Fitting a nanobody to a helical sorting nexin surface

A helical surface that mixes leucines and aromatic rings with charged side chains poses a chemical problem: a binder must cover the greasy parts without burying charges unpaired. Here that surface belongs to a nematode sorting nexin/Vps5-like C-terminal domain-containing protein. Binding has not been measured; every structure and outcome below is a computational prediction.

Target: MQDLLYRRLRCLANYEAANKNLERARGRNKDIQKAETEQQEACKKFEDISALAKTELKDLKKRRVLAFKKNLADLADLEIKHAKV

Starting nanobody: QVQLVESGGGLVQPGGSLRLSCAASGFTLSSYIMSWVRQAPGEGFEWVSSIFSNGRTLDGDSAKGRFTTSRDDAKNTLYLQMSNLQPEDTGVYYCATITRDSSGREELSWGQGTQVTVSS

The two are predicted to dock like this:
């Protein structure tokens, strides 16, 4: 969980660095296309890690609900066994 | 010696507003991306918003239309203005950034957090 947060924040820092590099490239009117490509790649990496983080949170919530339902079912089954004695 | 100290949390009713503060020391806050993150009880961390060094903000889904991130460079302080708060916004709110330790390694720095509780 903290690892995904760290990776996401690091991707943001890389995206900011790419934005600054693009600004410098435009200012010197050189290497603009390379800097634009790098900025698009950094943006995509942030979007990808953000989608992964969203999916992981959704899956975690599902696992908690399923575990809770199983625990209730197991408890009910145990009570039935004791009642048949 | 980087320090981040969050404050301004509290108990509010649904629909209410709060302004969180993050006081930074040991670095110039406006030279880094600063982020707000939160953690509800028993949940993972959720990214709320970030502010770039040029002042541009980027908001997560939970923040759009309701929360505004800003900073005061003279006070070296980051803010989160929250409005129309709902029970789902309950959690501990942290400010965070990537910093360097004395060996030059990048590392996530964050404060102790401030509790926000939204309940009727």
């Amino acid at each position: 969980m903290q690892d995904l947060l760290y990776r996401r924040l690091r991707c943001l820092a890389n995206y900011e660095a790419a934005n600054k590099n693009l600004e410098r490239a435009r200012g010197r009117n050189k290497d603009i296309q390379k800097a634009e490509t790098e900025q698009q790649e950094a943006c995509k990496k942030f979007e990808d890690i953000s989608a992964l983080a969203k999916t992981e949170l959704k899956d975690l919530k599902k696992r908690r609900v399923l575990a809770f339902k199983k625990n209730l079912a197991d408890l009910a089954d145990l009570e039935i066994k004791h009642a048949k004695v | 010696q980087v320090q981040l100290v969050e404050s301004g949390g509290g108990l509010v009713q649904p629909g209410g507003s709060l302004r969180l503060s993050c006081a930074a020391s040991g670095f110039t806050l406006s030279s880094y991306i600063m982020s707000w993150v939160r953690q509800a009880p028993g949940e993972g961390f959720e990214w709320v918003s970030s502010i770039f060094s040029n002042g541009r903000t980027l908001d997560g889904d939970s923040a759009k239309g309701r929360f505004t991130t800003s900073r005061d460079d003279a006070k070296n302080t980051l803010y989160l203005q929250m409005s129309n708060l709902q029970p789902e916004d309950t959690g501990v709110y942290y400010c965070a950034t990537i910093t360097r330790d004395s060996s030059g390694r990048e590392e996530l720095s964050w404060g102790q957090g401030t509790q926000v509780t939204v309940s009727s």

Numbering is sequential along each chain, not by an antibody scheme. Mutations are always in the binder, and each mutant is built from and compared with the incumbent, the best design so far.

1. S53I and R56H alter CDR2, where Ser53 hydrogen-bonds to target Glu16 through backbone and side chain, and Arg56 grazes target Tyr15. Predicted status: affinity diminished versus the incumbent. No reliable pose emerges; losing the serine hydroxyl may contribute.

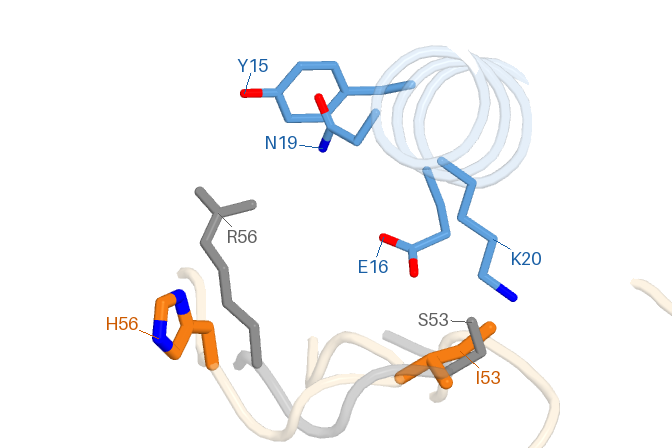
S53I and R56H near target Tyr15 and Glu16, with old side chains gray, new ones orange and target residues blue. Only one of the repeated predictions is pictured each time, with dashes for its possible hydrogen bonds; the description keeps to bonds found in a majority of the models.

2. Y32W and S35R enlarge CDR1 residues that brush the target, Tyr32 at Glu16 and Ser35 at Leu9 and Leu12. Introducing them decreases predicted affinity. The placement becomes uncertain, perhaps because arginine brings bulk and charge against leucines.

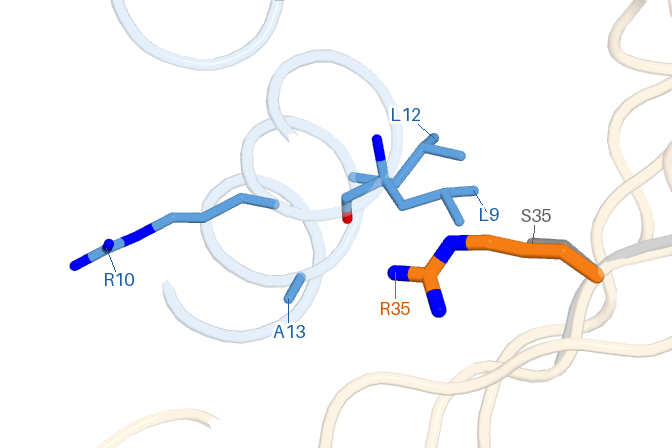
S35R overlaid on the earlier pose, near target Leu9 and Leu12.

3. I33A trims a CDR1 residue packed against target Leu12 and Glu16, while L108I reshapes a CDR3 contact with target Tyr6. If both are made, predicted binding is comparable, so the incumbent stays. Ala33 keeps both partners and Ile108 adds target Leu9. Binder Ser50 and Phe52 now reach target Leu12, possibly offsetting the lost bulk.

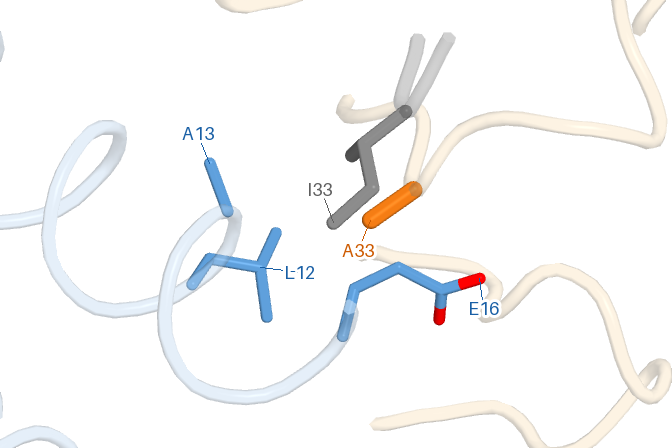
I33A near target Leu12, Ala13 and Glu16.

4. Y32K and R56G replace residues that only skim target Glu16 and Tyr15, respectively. With the incumbent as baseline, predicted affinity holds level, and neither is kept. Neither new residue makes a lasting contact, suggesting both positions are peripheral.

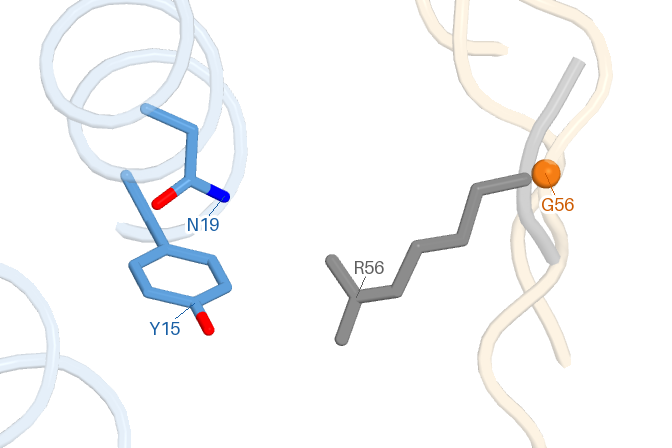
R56G near target Tyr15 and Asn19.

5. S50L enlarges a CDR2 residue grazing target Leu12, and E106D shortens CDR3's salt-bridge partner for target Arg10. This mutant is predicted to engage less tightly than the incumbent. It has no dependable pose; leucine may crowd the interface, or aspartate may fall short.

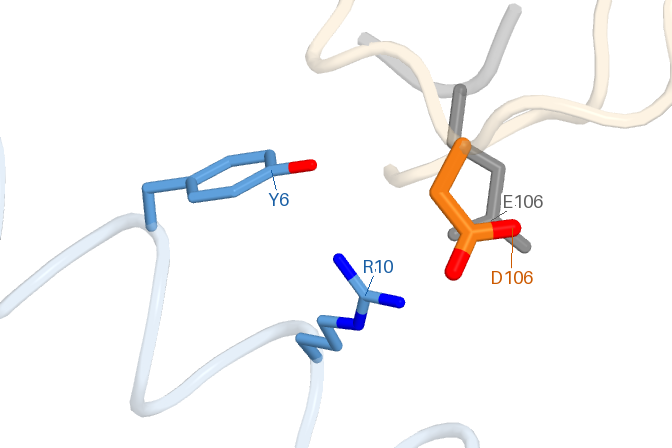
E106D near target Tyr6 and Arg10.

6. I33Y and L58E change Ile33, against target Leu12 and Glu16, and CDR2's Leu58, against target Phe46. Predicted status: affinity diminished. The mutant cannot be placed confidently. A large ring may not fit at 33, and a carboxylate is a poor partner for phenylalanine.

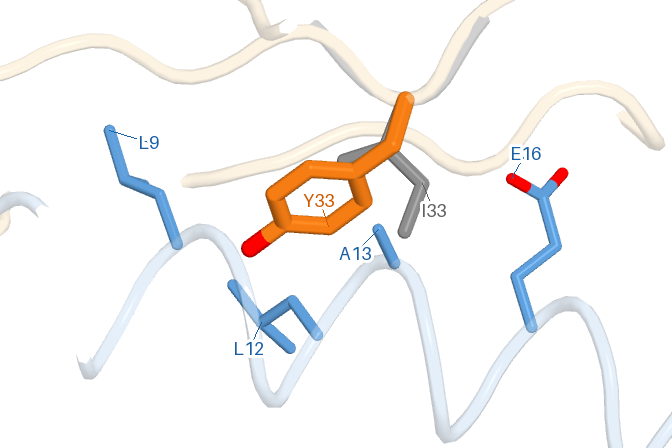
I33Y overlaid on the earlier pose, near target Leu12 and Glu16.

7. I33F and S35R enlarge neighbors facing the target, Ile33 at Leu12 and Glu16, and Ser35 loosely at Leu9 and Leu12. Introducing them lowers computed affinity. Again no pose is trustworthy, which fits limited room here without identifying the responsible mutation.

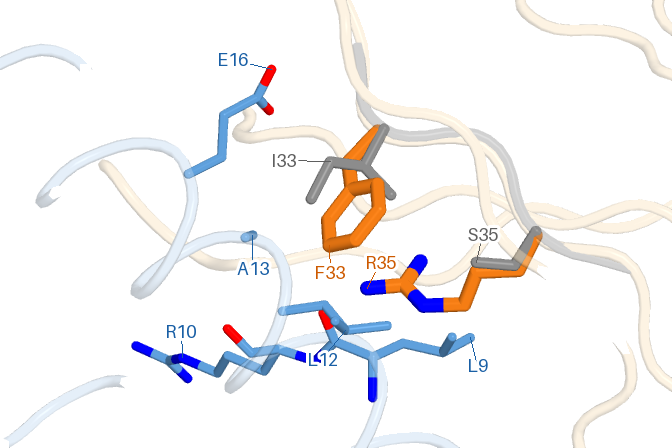
S35R and I33F overlaid on the earlier pose, near target Leu9, Leu12 and Glu16.

8. S31T alters a CDR1 residue with no stable contact, and I33A again trims the contact with target Leu12 and Glu16. With both made, binding is expected to be better, and this mutant becomes the incumbent. Thr31 gains a backbone hydrogen bond to target Lys20. As in mutant 3, binder Ser50 and Phe52 reach target Leu12, and binder Ile98 reaches target Ala13. Alanine may allow closer seating, though it gave no net gain alongside L108I.

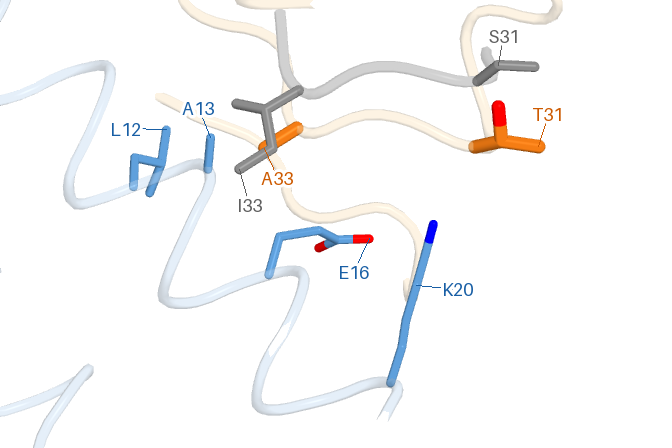
I33A and S31T near target Leu12, Glu16 and Lys20.

9. E106K reverses the charge paired with target Arg10, and L108Q makes the contact with target Tyr6 polar. Against the incumbent, they lower predicted affinity sharply. No convincing pose remains, plausibly reflecting charge repulsion plus lost hydrophobic packing.

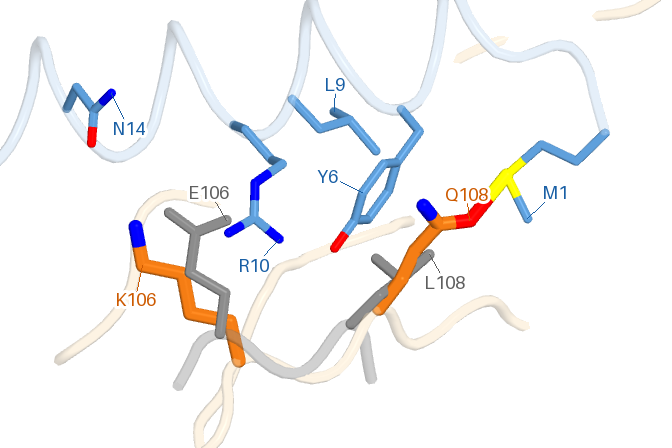
E106K and L108Q near target Tyr6 and Arg10.

10. R100E and E106L replace CDR3 residues that hydrogen-bond to target Asn14 and pair with target Arg10, respectively. The mutant is predicted to bind less tightly than the incumbent. Glu100 loses steady contact, and Leu106 touches the arginine without a salt bridge. Packing apparently cannot replace these polar links.

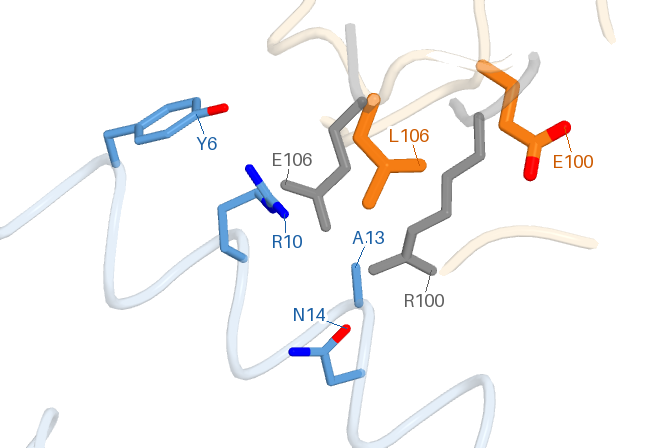
E106L and R100E near target Arg10 and Asn14.

11. S50T and I98Y enlarge Ser50, on target Leu12, and CDR3's Ile98, on target Tyr6, Leu9, Arg10 and Ala13. Predicted status: affinity retained, and the incumbent stands. Thr50 keeps its contact and Tyr98 hydrogen-bonds to the backbone of target Tyr6. Losses elsewhere, including hydrogen bonds from binder Arg56 and Arg100, may cancel the gain.

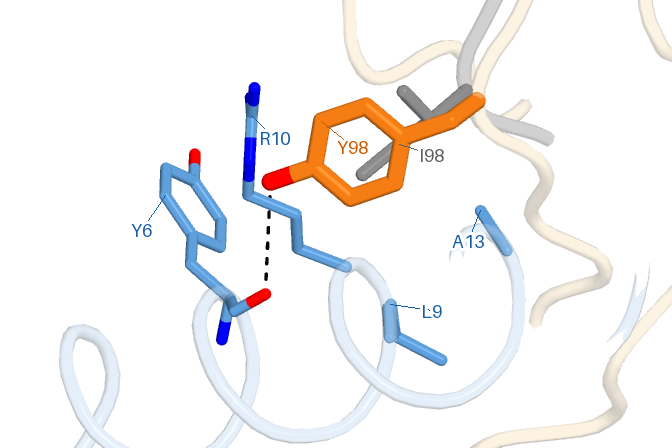
I98Y near target Tyr6, Leu9, Arg10 and Ala13.

12. S35T adds a methyl to a residue grazing target Leu9 and Leu12, while F52L shrinks a CDR2 ring lying on target Leu12, Tyr15 and Glu16. Introducing them increases predicted affinity, giving a new incumbent. Thr35 packs against target Leu9, and binder framework Trp47 gains target Leu5 and Leu9. Leu52 touches only lightly, so the benefit may come from the binder settling differently around the leucines.

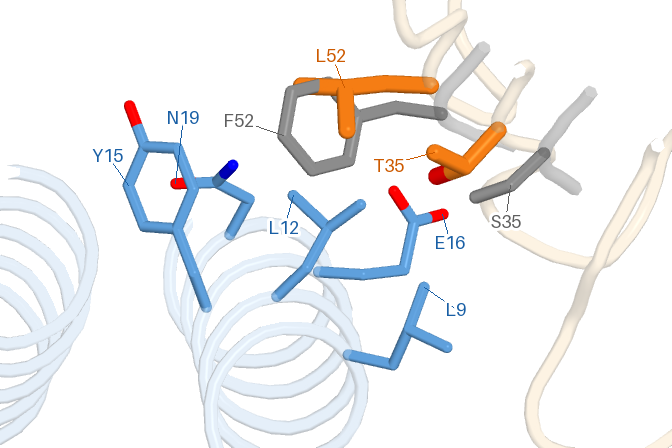
F52L and S35T near target Leu9, Leu12, Tyr15 and Glu16.

13. A33V enlarges the contact with target Leu12 and Glu16, and T35S removes the methyl beside target Leu9. If both are made, binding is expected to be far poorer. Val33 keeps its partners, but Ser35 loosens and binder Trp47 loses target Leu5, Leu9 and Leu12. Disrupted leucine packing seems likelier than bulk alone, since the larger isoleucine was tolerated at 33.

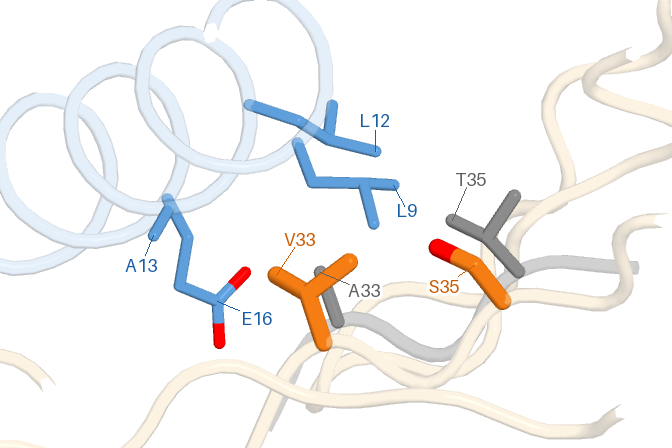
A33V and T35S near target Leu9, Leu12 and Glu16.

14. S53N and E106H replace Ser53, hydrogen-bonded to target Glu16, and Glu106, now only skimming target Arg10 and Asn14. Relative to the incumbent, predicted affinity falls. Yet Asn53 preserves the hydrogen bonds and His106 forms one with target Arg10. The contacts do not explain the drop, though lost negative charge might.

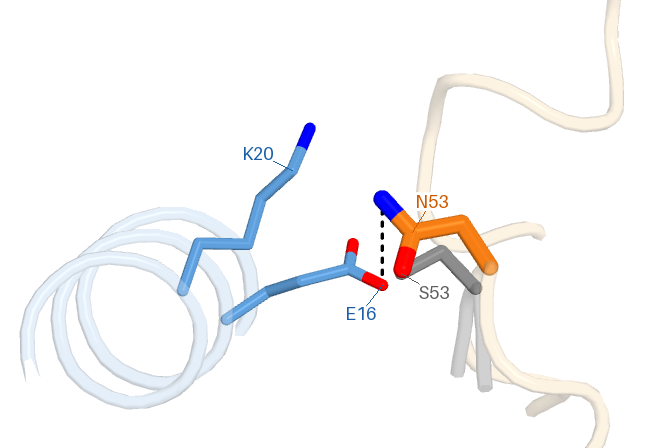
S53N near target Glu16 and Lys20.

15. L58P and A96P put prolines where Leu58 brushes target Leu12, Tyr15 and Phe46, and CDR3's Ala96 meets target Leu9. This mutant is predicted to engage more tightly and becomes the incumbent. Pro58 rests on target Phe46 and Pro96 keeps target Leu9. Compact, rigid rings may improve the fit enough to outweigh losses that include binder Asp61's salt bridge to target Lys54.

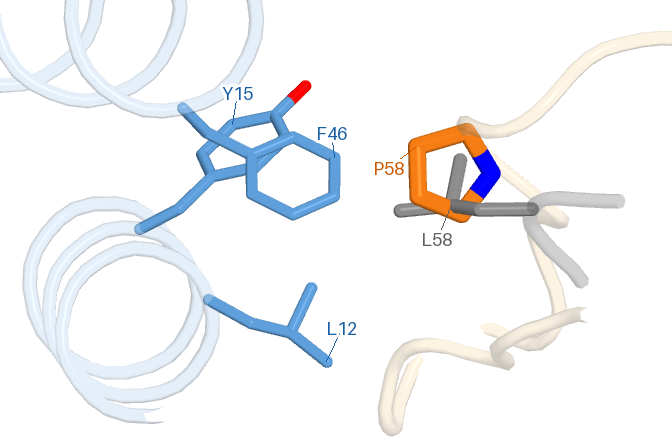
L58P near target Leu12, Tyr15 and Phe46.

16. S53G removes the hydroxyl bonded to target Glu16, and P58R replaces the ring on target Phe46. Predicted status: affinity diminished. Gly53 keeps only the backbone hydrogen bond, and Arg58 merely brushes target Tyr15, Phe46 and Glu47. Either loss could be responsible.

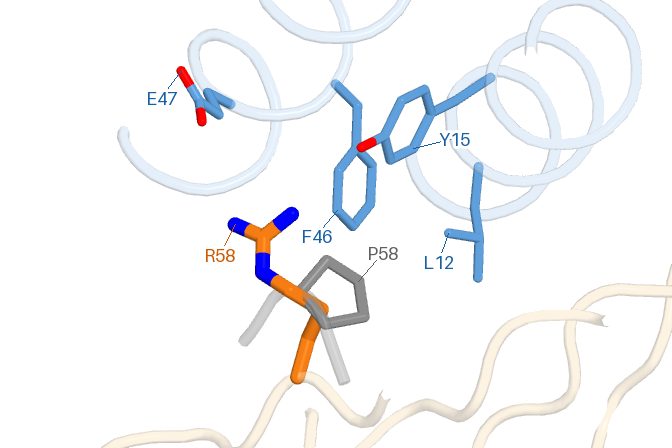
P58R near target Tyr15, Phe46 and Glu47.

17. N54Y and P58Y place tyrosines in CDR2, where Asn54 grazes target Asn19 and Pro58 lies on target Phe46. Introducing them decreases predicted affinity. Tyr54 packs on target Asn19, while Tyr58 touches target Phe46 and hydrogen-bonds to target Tyr15. These additions do not explain the decline, though binder Ser50 does lose target Leu12.

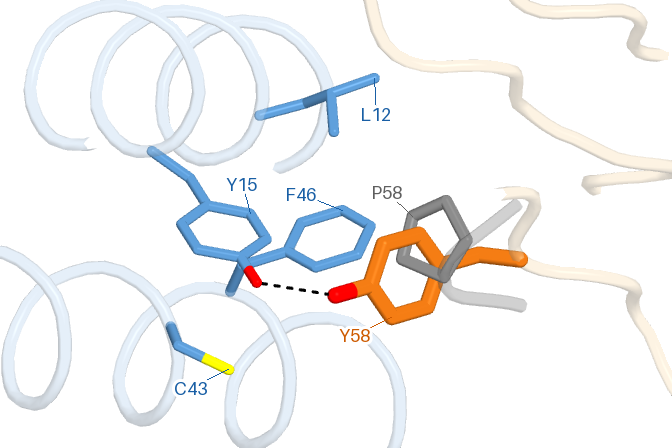
P58Y near target Leu12, Tyr15 and Phe46.

Mutant 15 is the overall best, carrying S31T, I33A, S35T, F52L, L58P and A96P. It is predicted to bind far better than the start, with moderate confidence in its interface.

Final nanobody: QVQLVESGGGLVQPGGSLRLSCAASGFTLSTYAMTWVRQAPGEGFEWVSSILSNGRTPDGDSAKGRFTTSRDDAKNTLYLQMSNLQPEDTGVYYCPTITRDSSGREELSWGQGTQVTVSS

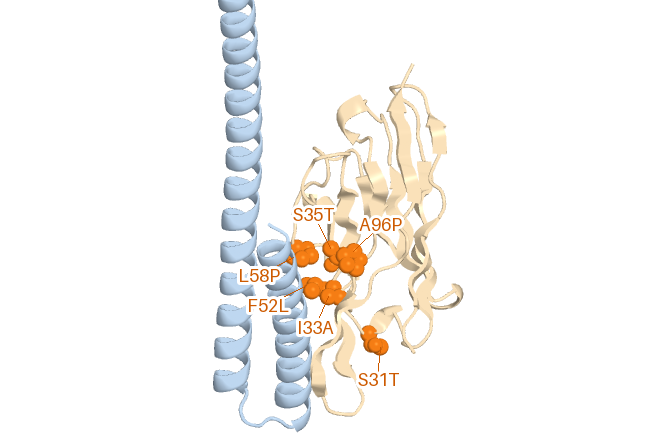
The final complex, target pale blue and binder pale orange, with side chains changed from the start as orange spheres.

The predictions favor close hydrophobic cover of target Leu5, Leu9 and Leu12: binder Phe45, Trp47, Ile98 and Trp110, fitted around compact residues at 33, 35, 50 and 96. They also favor binder Leu52 on target Tyr15 and Glu16, Pro58 on target Phe46, and Leu108 on target Tyr6. The polar anchors are binder Ser53 to target Glu16, Thr31's backbone to target Lys20, and Glu106 and Glu43 to target Arg10 and Arg64, respectively.

The predictions disfavor aromatics at binder position 33, arginine at 35, charged or aromatic residues at 58, and replacing Ser53 or Glu106. Because mutations came in pairs, these are inferences about individual positions, but snug fit and matched polar partners appear to suit this target better than added bulk.